Side-chain swaps in a nanobody against a Pedobacter DUF4252 protein

Our target was a protein from Pedobacter that contains a DUF4252 domain. The site in question was a mostly helical surface, interrupted by a short loop.

The target had this sequence: MRTSLIFALLIGMLFTDDDLKMNELRDLYERAPVSETANLKLNKFLETKQSNNALINGYKGAGTMILANHVFNPITKLSKFNKGKKLIERAIKDEPNNIELRYIRFTIQTNLPGFLGYKGNIKSDKVFLINGLSGLADTDLRDRIVDYLIKPGVCTVDELKKVSLWKNK

The binder, a nanobody of 118 residues, started as: DVQLVESGGGLVQPGGSLRLSCVASGFIFEIYSMGWVRQAPGKGLEWVSEIDYWGETTYADSVKGRFAISRDNAKNTLYLQMNRLKPEDTAVYYCARGEFWTATIKYAGQGTQVTVSS

Folding the sequences together gives this model.
């Protein structure tokens, strides 16, 4: 059915500001550092969203940092990283117990070069994520946090024992 | 394959204007900062201007107020409007793509010659 195929492509191209589910946003976020298409889709979606939502502002901050990797001028590049950092930190200030915001900051800080001076929350955010797994009803988010924490070099042996309980559950 | 193709250079008298174009392919143009660099005869590369994802522009002091960078993401095209040209603007102009944490230009086109001479 040719009409059905065209409709499916149009629907896929029309998943815009109001249609993107949280699991789709999280997929785009995780792929954006290594996929130009995911990078563009993530940032275009976030530009359509209101700035009064802390979680959206956390993603906007992370998206800005991912785009800053492609900035030519090093002074401008640092300025864009600092803008993204401010958005993430403001979002966490507004919702300090939002586990997804702590996940965003954790994934950013563990992947940034140390000379950018934004690695100060790795230990505290890791503890928050590990302790938060038991109370997290959002299984999509929980699985993503677990999958990240078990990556080589992220957790100590003792921390992995705690995290592995949730992977085998 | 990343390709950048510059055009629009030529011979112009002092005080004249030229508009350079750079057509890009092989990558998602919009996510990258795009810039112009130039090389005068017997000189090294000089950074001229940059426009980023957000449309924010920066310029070398030597061209501020005279040059205007712009982009058309739908056409994958970068522009440089050059006004009040001076003999010291004589150079080969290269289009360049922003790269992660490097001072070196990895992707640049073949260049277009601009000659400002009376």
């Amino acid at each position: 059915m040719r009409t059905s195929l065209i409709f499916a492509l149009l629907i896929g191209m029309l998943f815009t500001d109001d249609d993107l589910k949280m699991n789709e946003l999280r997929d785009l976020y995780e792929r954006a550092p290594v996929s130009e298409t995911a990078n563009l889709k993530l940032n275009k979606f976030l530009e359509t969203k209101q700035s009064n939502n802390a979680l959206i502002n956390g993603y906007k901050g992370a998206g800005t940092m991912i785009l800053a990797n492609h900035v030519f001028n090093p002074i401008t590049k640092l300025s864009k990283f600092n803008k993204g950092k401010k958005l993430i930190e403001r979002a966490i200030k507004d919702e300090p117990n939002n586990i997804e915001l702590r996940y965003i900051r954790f994934t950013i800080q563990t992947n940034l070069p140390g000379f950018l001076g934004y690695k100060g929350n790795i230990k505290s955010d890791k503890v928050f994520l590990i302790n938060g797994l038991s109370g997290l009803a959002d299984t999509d988010l929980r699985d993503r946090i677990v999958d990240y924490l078990i990556k080589p070099g992220v957790c100590t042996v003792d921390e992995l024992k705690k995290v592995s309980l949730w992977k085998n559950k | 394959d990343v390709q950048l193709v510059e055009s629009g250079g030529g011979l112009v008298q002092p005080g004249g204007s030229l508009r350079l174009s750079c057509v890009a392919s092989g990558f998602i143009f919009e996510i990258y900062s795009m810039g112009w660099v130039r090389q005068a005869p017997g000189k090294g590369l000089e950074w001229v201007s940059e426009i980023d994802y957000w449309g924010e522009t920066t310029y070398a002091d030597s061209v501020k107020g005279r040059f205007a960078i712009s982009r058309d993401n739908a056409k994958n095209t970068l522009y440089l409007q050059m006004n009040r040209l001076k003999p010291e603007d004589t150079a080969v102009y290269y289009c360049a793509r922003g790269e992660f944490w490097t001072a070196t230009i990895k992707y640049a086109g073949q260049g277009t010659q601009v000659t400002v001479s009376s």

Every structure and outcome here came from computation, not from experiment. Residues are numbered sequentially along each chain, with no antibody scheme.

Let's get our bearings on the target. On one side of the site, a helix presented Glu36, Asn39, Leu40, Lys44 and Glu47, with Leu67 and His70 nearby. Then came the loop of Val71, Phe72 and Asn73, and beyond it more helical surface, including Lys77, Lys80, Phe115 and Leu116. Each candidate was made from the best design so far, which I'll call the baseline, and compared with it.

In the Y53D + T58N variant, predicted recognition of the target was far poorer than in the baseline. The binder's Tyr53 had rested against the target's Asn43 and Leu67 and hydrogen-bonded to Glu47, while its Thr58 only grazed the site. Afterwards, the binder could not be placed reliably. Aspartate would remove the ring and bring a negative charge near Glu47, a plausible cause, though the swaps were not separated.

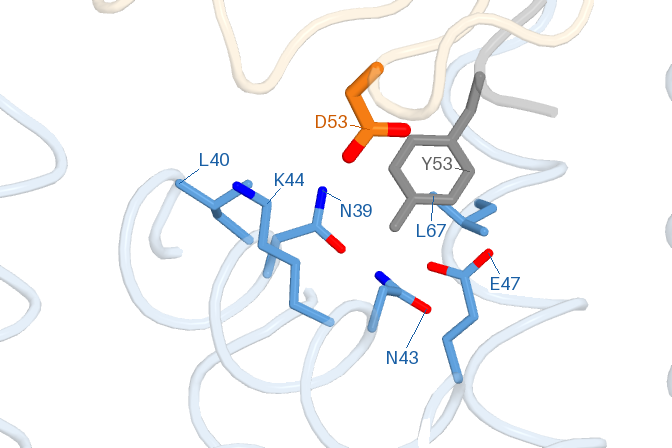
Y53D is shown near the target's Asn43, Glu47 and Leu67, with the old side chain gray, the new one orange and target residues blue. Here and below, any dashes link polar atoms that lie close in one sampled model; some don't hold up in repeat predictions, and the text doesn't count them.

The binder with I31Y was predicted to underperform the baseline by a wide margin. Its Ile31, in the first binding loop, had nestled among the target's Glu36, Asn39, Leu40, Leu67 and His70. With tyrosine, no convincing complex emerged. I would infer that a long aromatic side chain fitted poorly where a compact, branched one had sat.

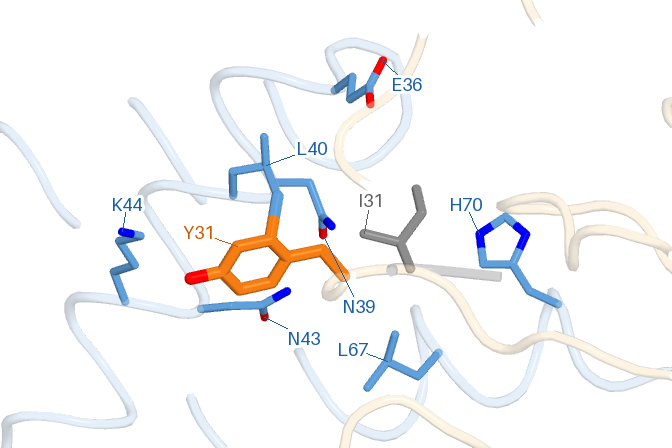
I31Y is shown among the target's Glu36, Leu40, Leu67 and His70.

As a variant of the baseline, S33Q was a stronger binder in the predictions. The binder's Ser33 had touched the target's Val71 and shared a backbone hydrogen bond with His70. Glutamine kept both, and also lay against the target's Phe72 and hydrogen-bonded to the backbone of Phe72 and Asn73. The binder's Glu50 gave up its own bonds to that backbone and formed a different one with Asn73. The longer amide apparently reached a loop edge that serine could not. This candidate became the baseline.

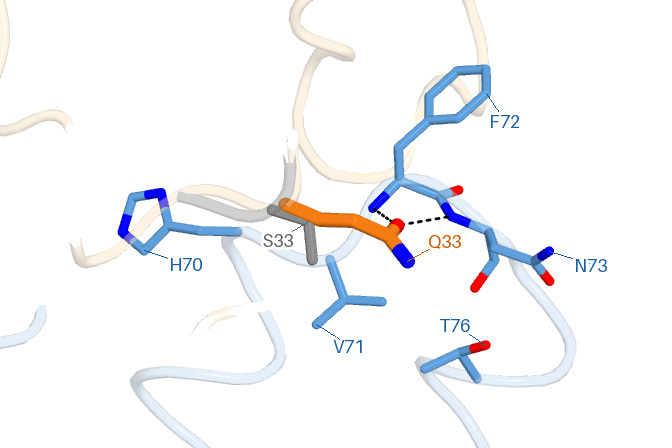
S33Q appears beside the target's His70, Val71, Phe72 and Asn73.

Applied to that baseline, I28T + A103E was computed to disfavor binding heavily. The binder's Ile28 had leaned on the target's Glu36 and Leu40, and its Ala103 had just brushed Phe72. The new arrangement was uncertain. Threonine may have covered the leucine less well, or glutamate may have sat badly beside the aromatic ring.

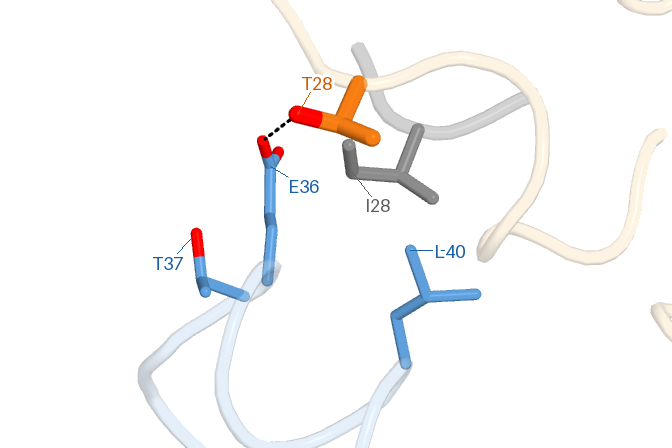
I28T is drawn with the target's Glu36, Thr37 and Leu40.

With I31P + W101Y, modelled recognition fell far below the baseline. The binder's Ile31 had sat by the target's Leu40 and Leu67, while its Trp101, in the third binding loop, covered Lys77, Pro113, Phe115 and Leu116. No dependable placement remained. Proline restricts the backbone and tyrosine offers less surface than tryptophan, so either could have contributed.

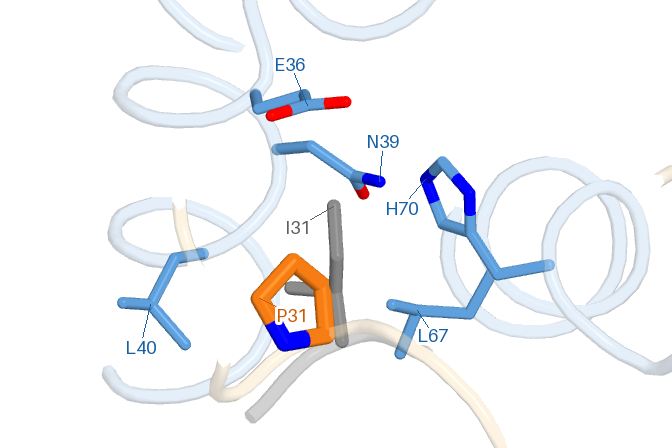
I31P is seen against the target's Leu40, Leu67 and His70.

The candidate with E30M + I31R was expected to bind far less well than the baseline. The binder's Glu30 had formed a salt bridge with the target's Lys44, which methionine cannot do, and arginine brought a long, charged chain to Ile31's place beside the target's leucines. Both looked costly, although there was no trustworthy structure to inspect.

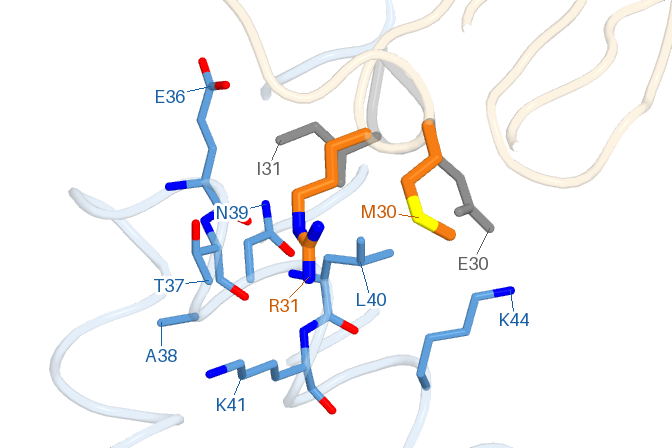
E30M + I31R is overlaid on the earlier pose, near the target's Glu36, Leu40 and Lys44.

T104I was predicted to be about as effective a binder as the baseline. Neither threonine nor isoleucine at this third-loop position kept up any contact with the target, so the added hydrophobic surface presumably had nothing to cover. The swap was not carried forward.

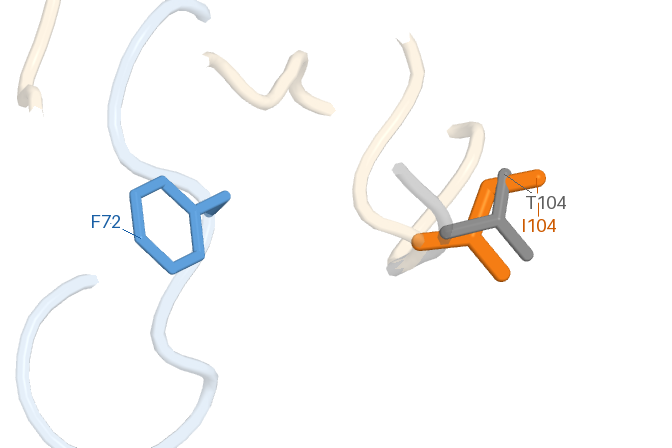
T104I is shown with the target's Phe72.

Applied to the baseline, I31N strongly disfavored predicted binding. Isoleucine's contacts around the target's Leu40 and Leu67 gave way to an unresolved interface. Notice that asparagine is close to isoleucine in size, but polar. That suggested the position needed hydrophobic character as well as a suitable shape.

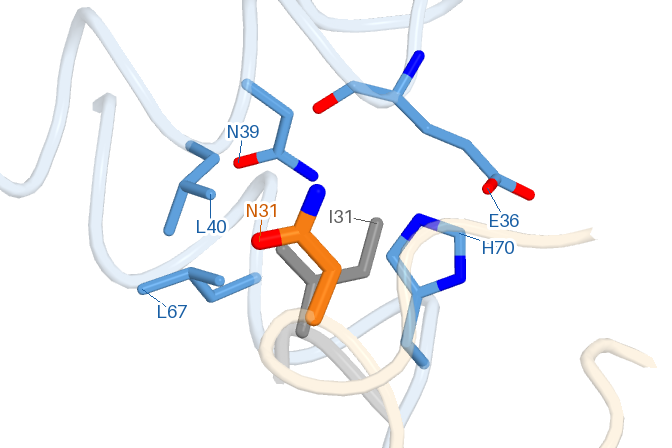
I31N is superimposed on the earlier pose, among the target's Asn39, Leu40 and Leu67.

In the W54D variant, computed recognition was much poorer than in the baseline. The binder's Trp54, in the second binding loop, had spread across the target's Thr64, Leu67 and Lys80. With aspartate, the binder found no settled position. You might expect an acid to suit that lysine, but any attraction seemingly could not replace the broad ring.

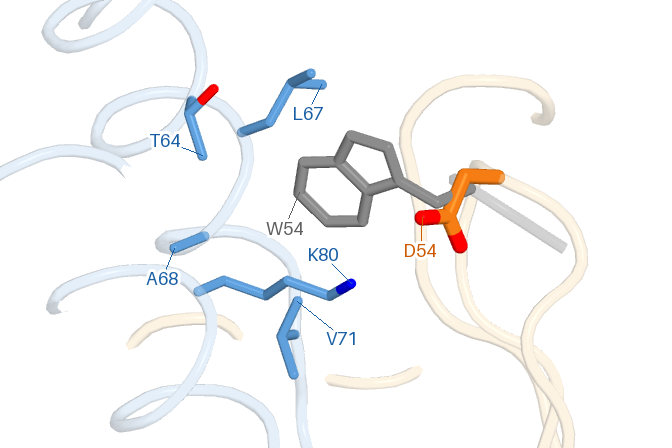
W54D is laid over the earlier pose, by the target's Thr64, Leu67 and Lys80.

The binder with M34V + A103G was predicted to outbind the baseline by a wide margin. Its Met34 had made no lasting contact, and valine only skimmed the target's Phe72, while glycine lost Ala103's faint touch on that ring. The larger change lay elsewhere, as the binder's Phe100 settled onto the target's Phe72, Pro74 and Lys77. Perhaps the smaller residues let the third loop reposition, though I can't credit either alone. Both joined S33Q in the baseline.

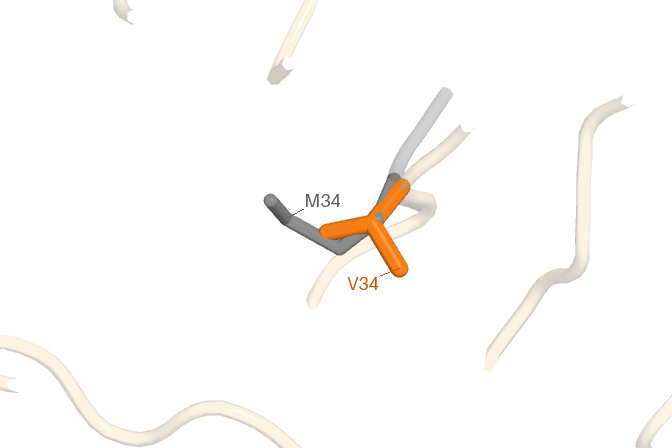
M34V is shown with no target residue near enough to draw.

As a variant of this baseline, F27K + E99H was a far weaker binder in the predictions. The binder's Phe27 had only grazed the target's Glu36, as its Glu99 had Phe72, yet the candidate gave no reliable complex. Those slight contacts did not explain the result.

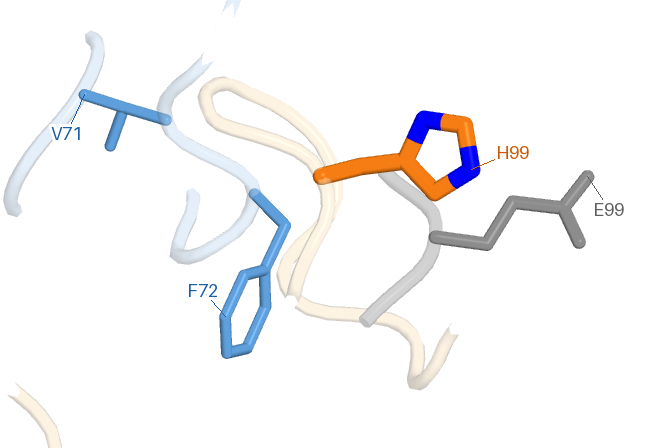
E99H is placed on the earlier pose, beside the target's Val71 and Phe72.

Applied to the baseline, Q33S + W54D was computed to disfavor binding severely. It removed the glutamine that bonded to the target's loop backbone and the tryptophan that covered Thr64, Leu67 and Lys80, leaving the placement in doubt. That agreed with the earlier single swaps at both positions.

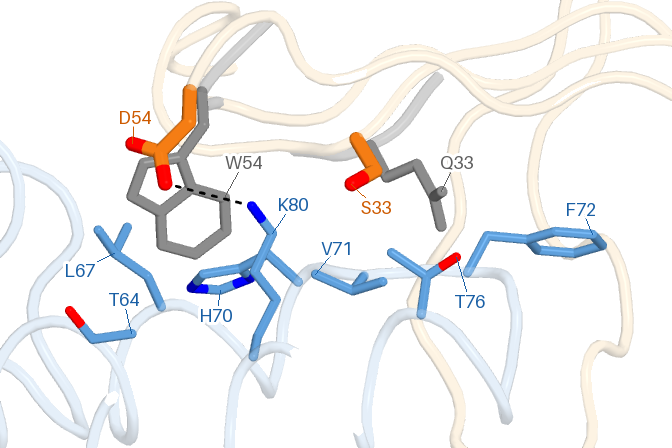
Q33S + W54D appears with the target's Thr64, Leu67, Phe72 and Lys80.

In the I31H + Y53M variant, predicted recognition dropped far below the baseline. Both original binder residues had touched the target's Leu67, and Tyr53 had hydrogen-bonded to Glu47. New contacts could not be assigned, but histidine's polar ring probably suited position 31 poorly, and methionine had no hydroxyl to offer the glutamate.

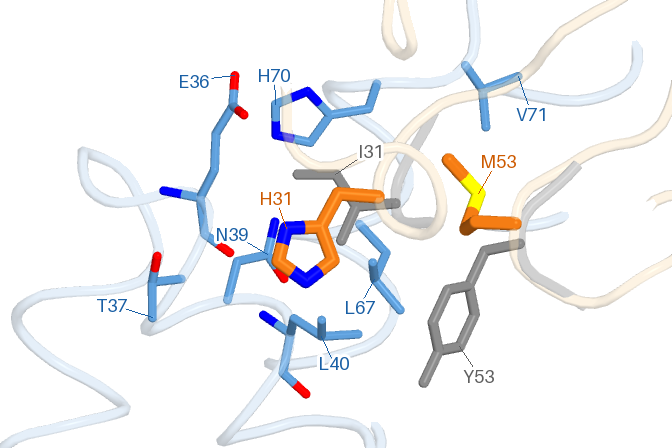
I31H + Y53M is overlaid on the earlier pose, near the target's Leu40, Leu67 and His70.

The candidate with Q33S + Y53D was expected to underperform the baseline badly. The binder's Gln33 had held the target's loop and its Tyr53 had engaged Glu47 and Leu67, and without them no clear binding mode appeared. Repulsion from Glu47 was again plausible, but Y53D again had company.

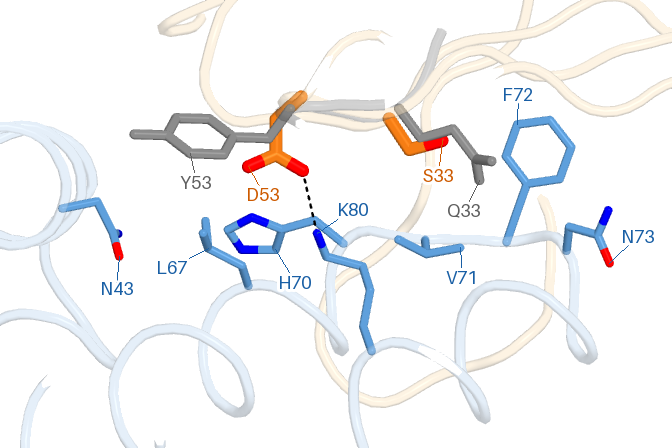
Q33S + Y53D is drawn with the target's Asn43, Leu67, Phe72 and Asn73.

I31Y + Y32Q was modelled as a much weaker binder than the baseline. The binder's Ile31 and Tyr32 had both lain against the target's Glu36 and His70, with the tyrosine hydrogen-bonding to Glu36. No credible fit followed. Since I31Y had been so damaging alone, this told us little about glutamine at position 32.

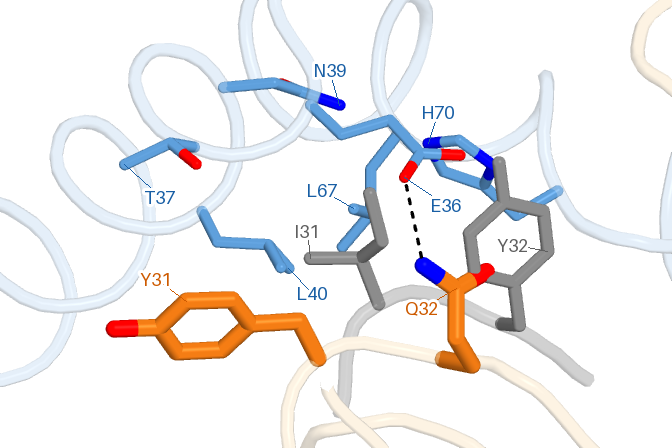
I31Y + Y32Q is seen beside the target's Glu36, Leu40 and His70.

Applied to the baseline, Y32H + F100G favored predicted binding. Histidine preserved tyrosine's hydrogen bond to the target's Glu36 and its contact with His70. Glycine gave up Phe100's packing on the target's Phe72, Pro74 and Lys77, keeping only glancing contact, but the binder's neighboring Trp101 gained packing against Lys77, Leu78 and Leu116. Losing one ring may have let the next sit better, although neither swap was tested alone. This pair entered the baseline.

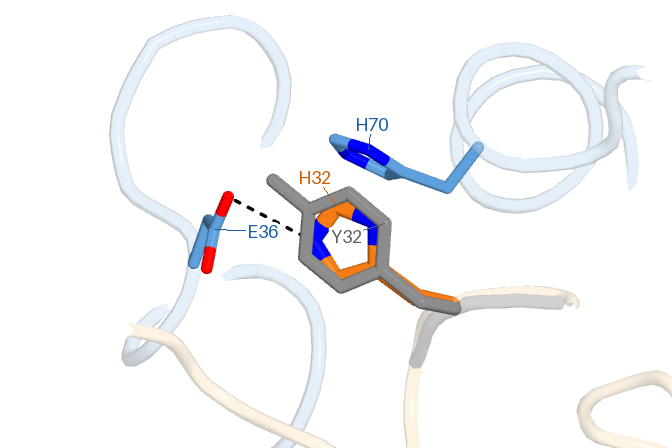
Y32H is shown next to the target's Glu36 and His70.

In the I31N + E50A variant, computed recognition was far poorer than in that baseline. The binder's Ile31 had still occupied its place by the target's leucines, and its Glu50 had touched Phe72 and hydrogen-bonded to Asn73. The resulting complex was ill defined. I31N alone had caused a large loss before, so the cost of E50A remained unknown.

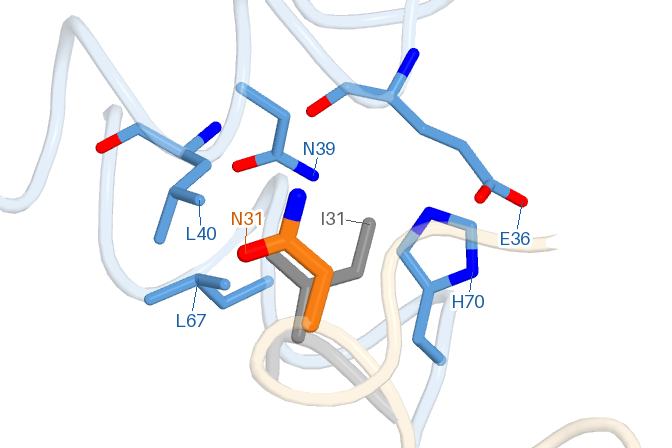
I31N is set on the earlier pose, with the target's Glu36, Leu40, Leu67 and His70.

The best design overall therefore carried Y32H + S33Q + M34V + F100G + A103G. It was predicted to bind far better than the start, with a confidently modelled interface.

Its sequence was: DVQLVESGGGLVQPGGSLRLSCVASGFIFEIHQVGWVRQAPGKGLEWVSEIDYWGETTYADSVKGRFAISRDNAKNTLYLQMNRLKPEDTAVYYCARGEGWTGTIKYAGQGTQVTVSS

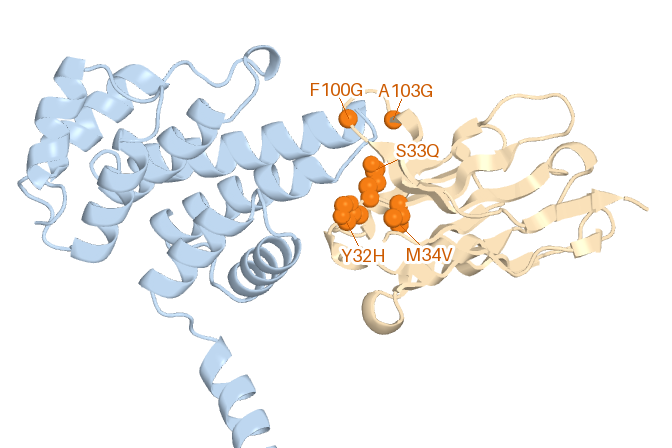
The whole final complex is shown with the target pale blue, the binder pale orange and side chains that differ from the start as orange spheres.

So what did this target want from a binder? The predictions favored a compact hydrophobic isoleucine at binder position 31, against the target's Leu40 and Leu67, and a glutamine at 33 to reach the loop backbone. Between them, a hydrogen-bonding ring, histidine or tyrosine, served the target's Glu36. They also favored a broad tryptophan at 54. The best design kept Ile28 on the target's Leu40, Tyr53 bonded to Glu47, and glutamates at 30 and 56 paired with Lys44 and Lys80. Its Trp47 and Glu50 lay against the target's Phe72.

In the third loop, the predictions favored Trp101 on the patch around the target's Leu78, Phe115 and Leu116, with glycines at 100 and 103, the latter bonding backbone to backbone with Phe72, though each glycine arrived with another swap. What they argued against was a bulky or polar replacement for the binder's Ile31, an aspartate for Trp54 and, less certainly, giving up Tyr53.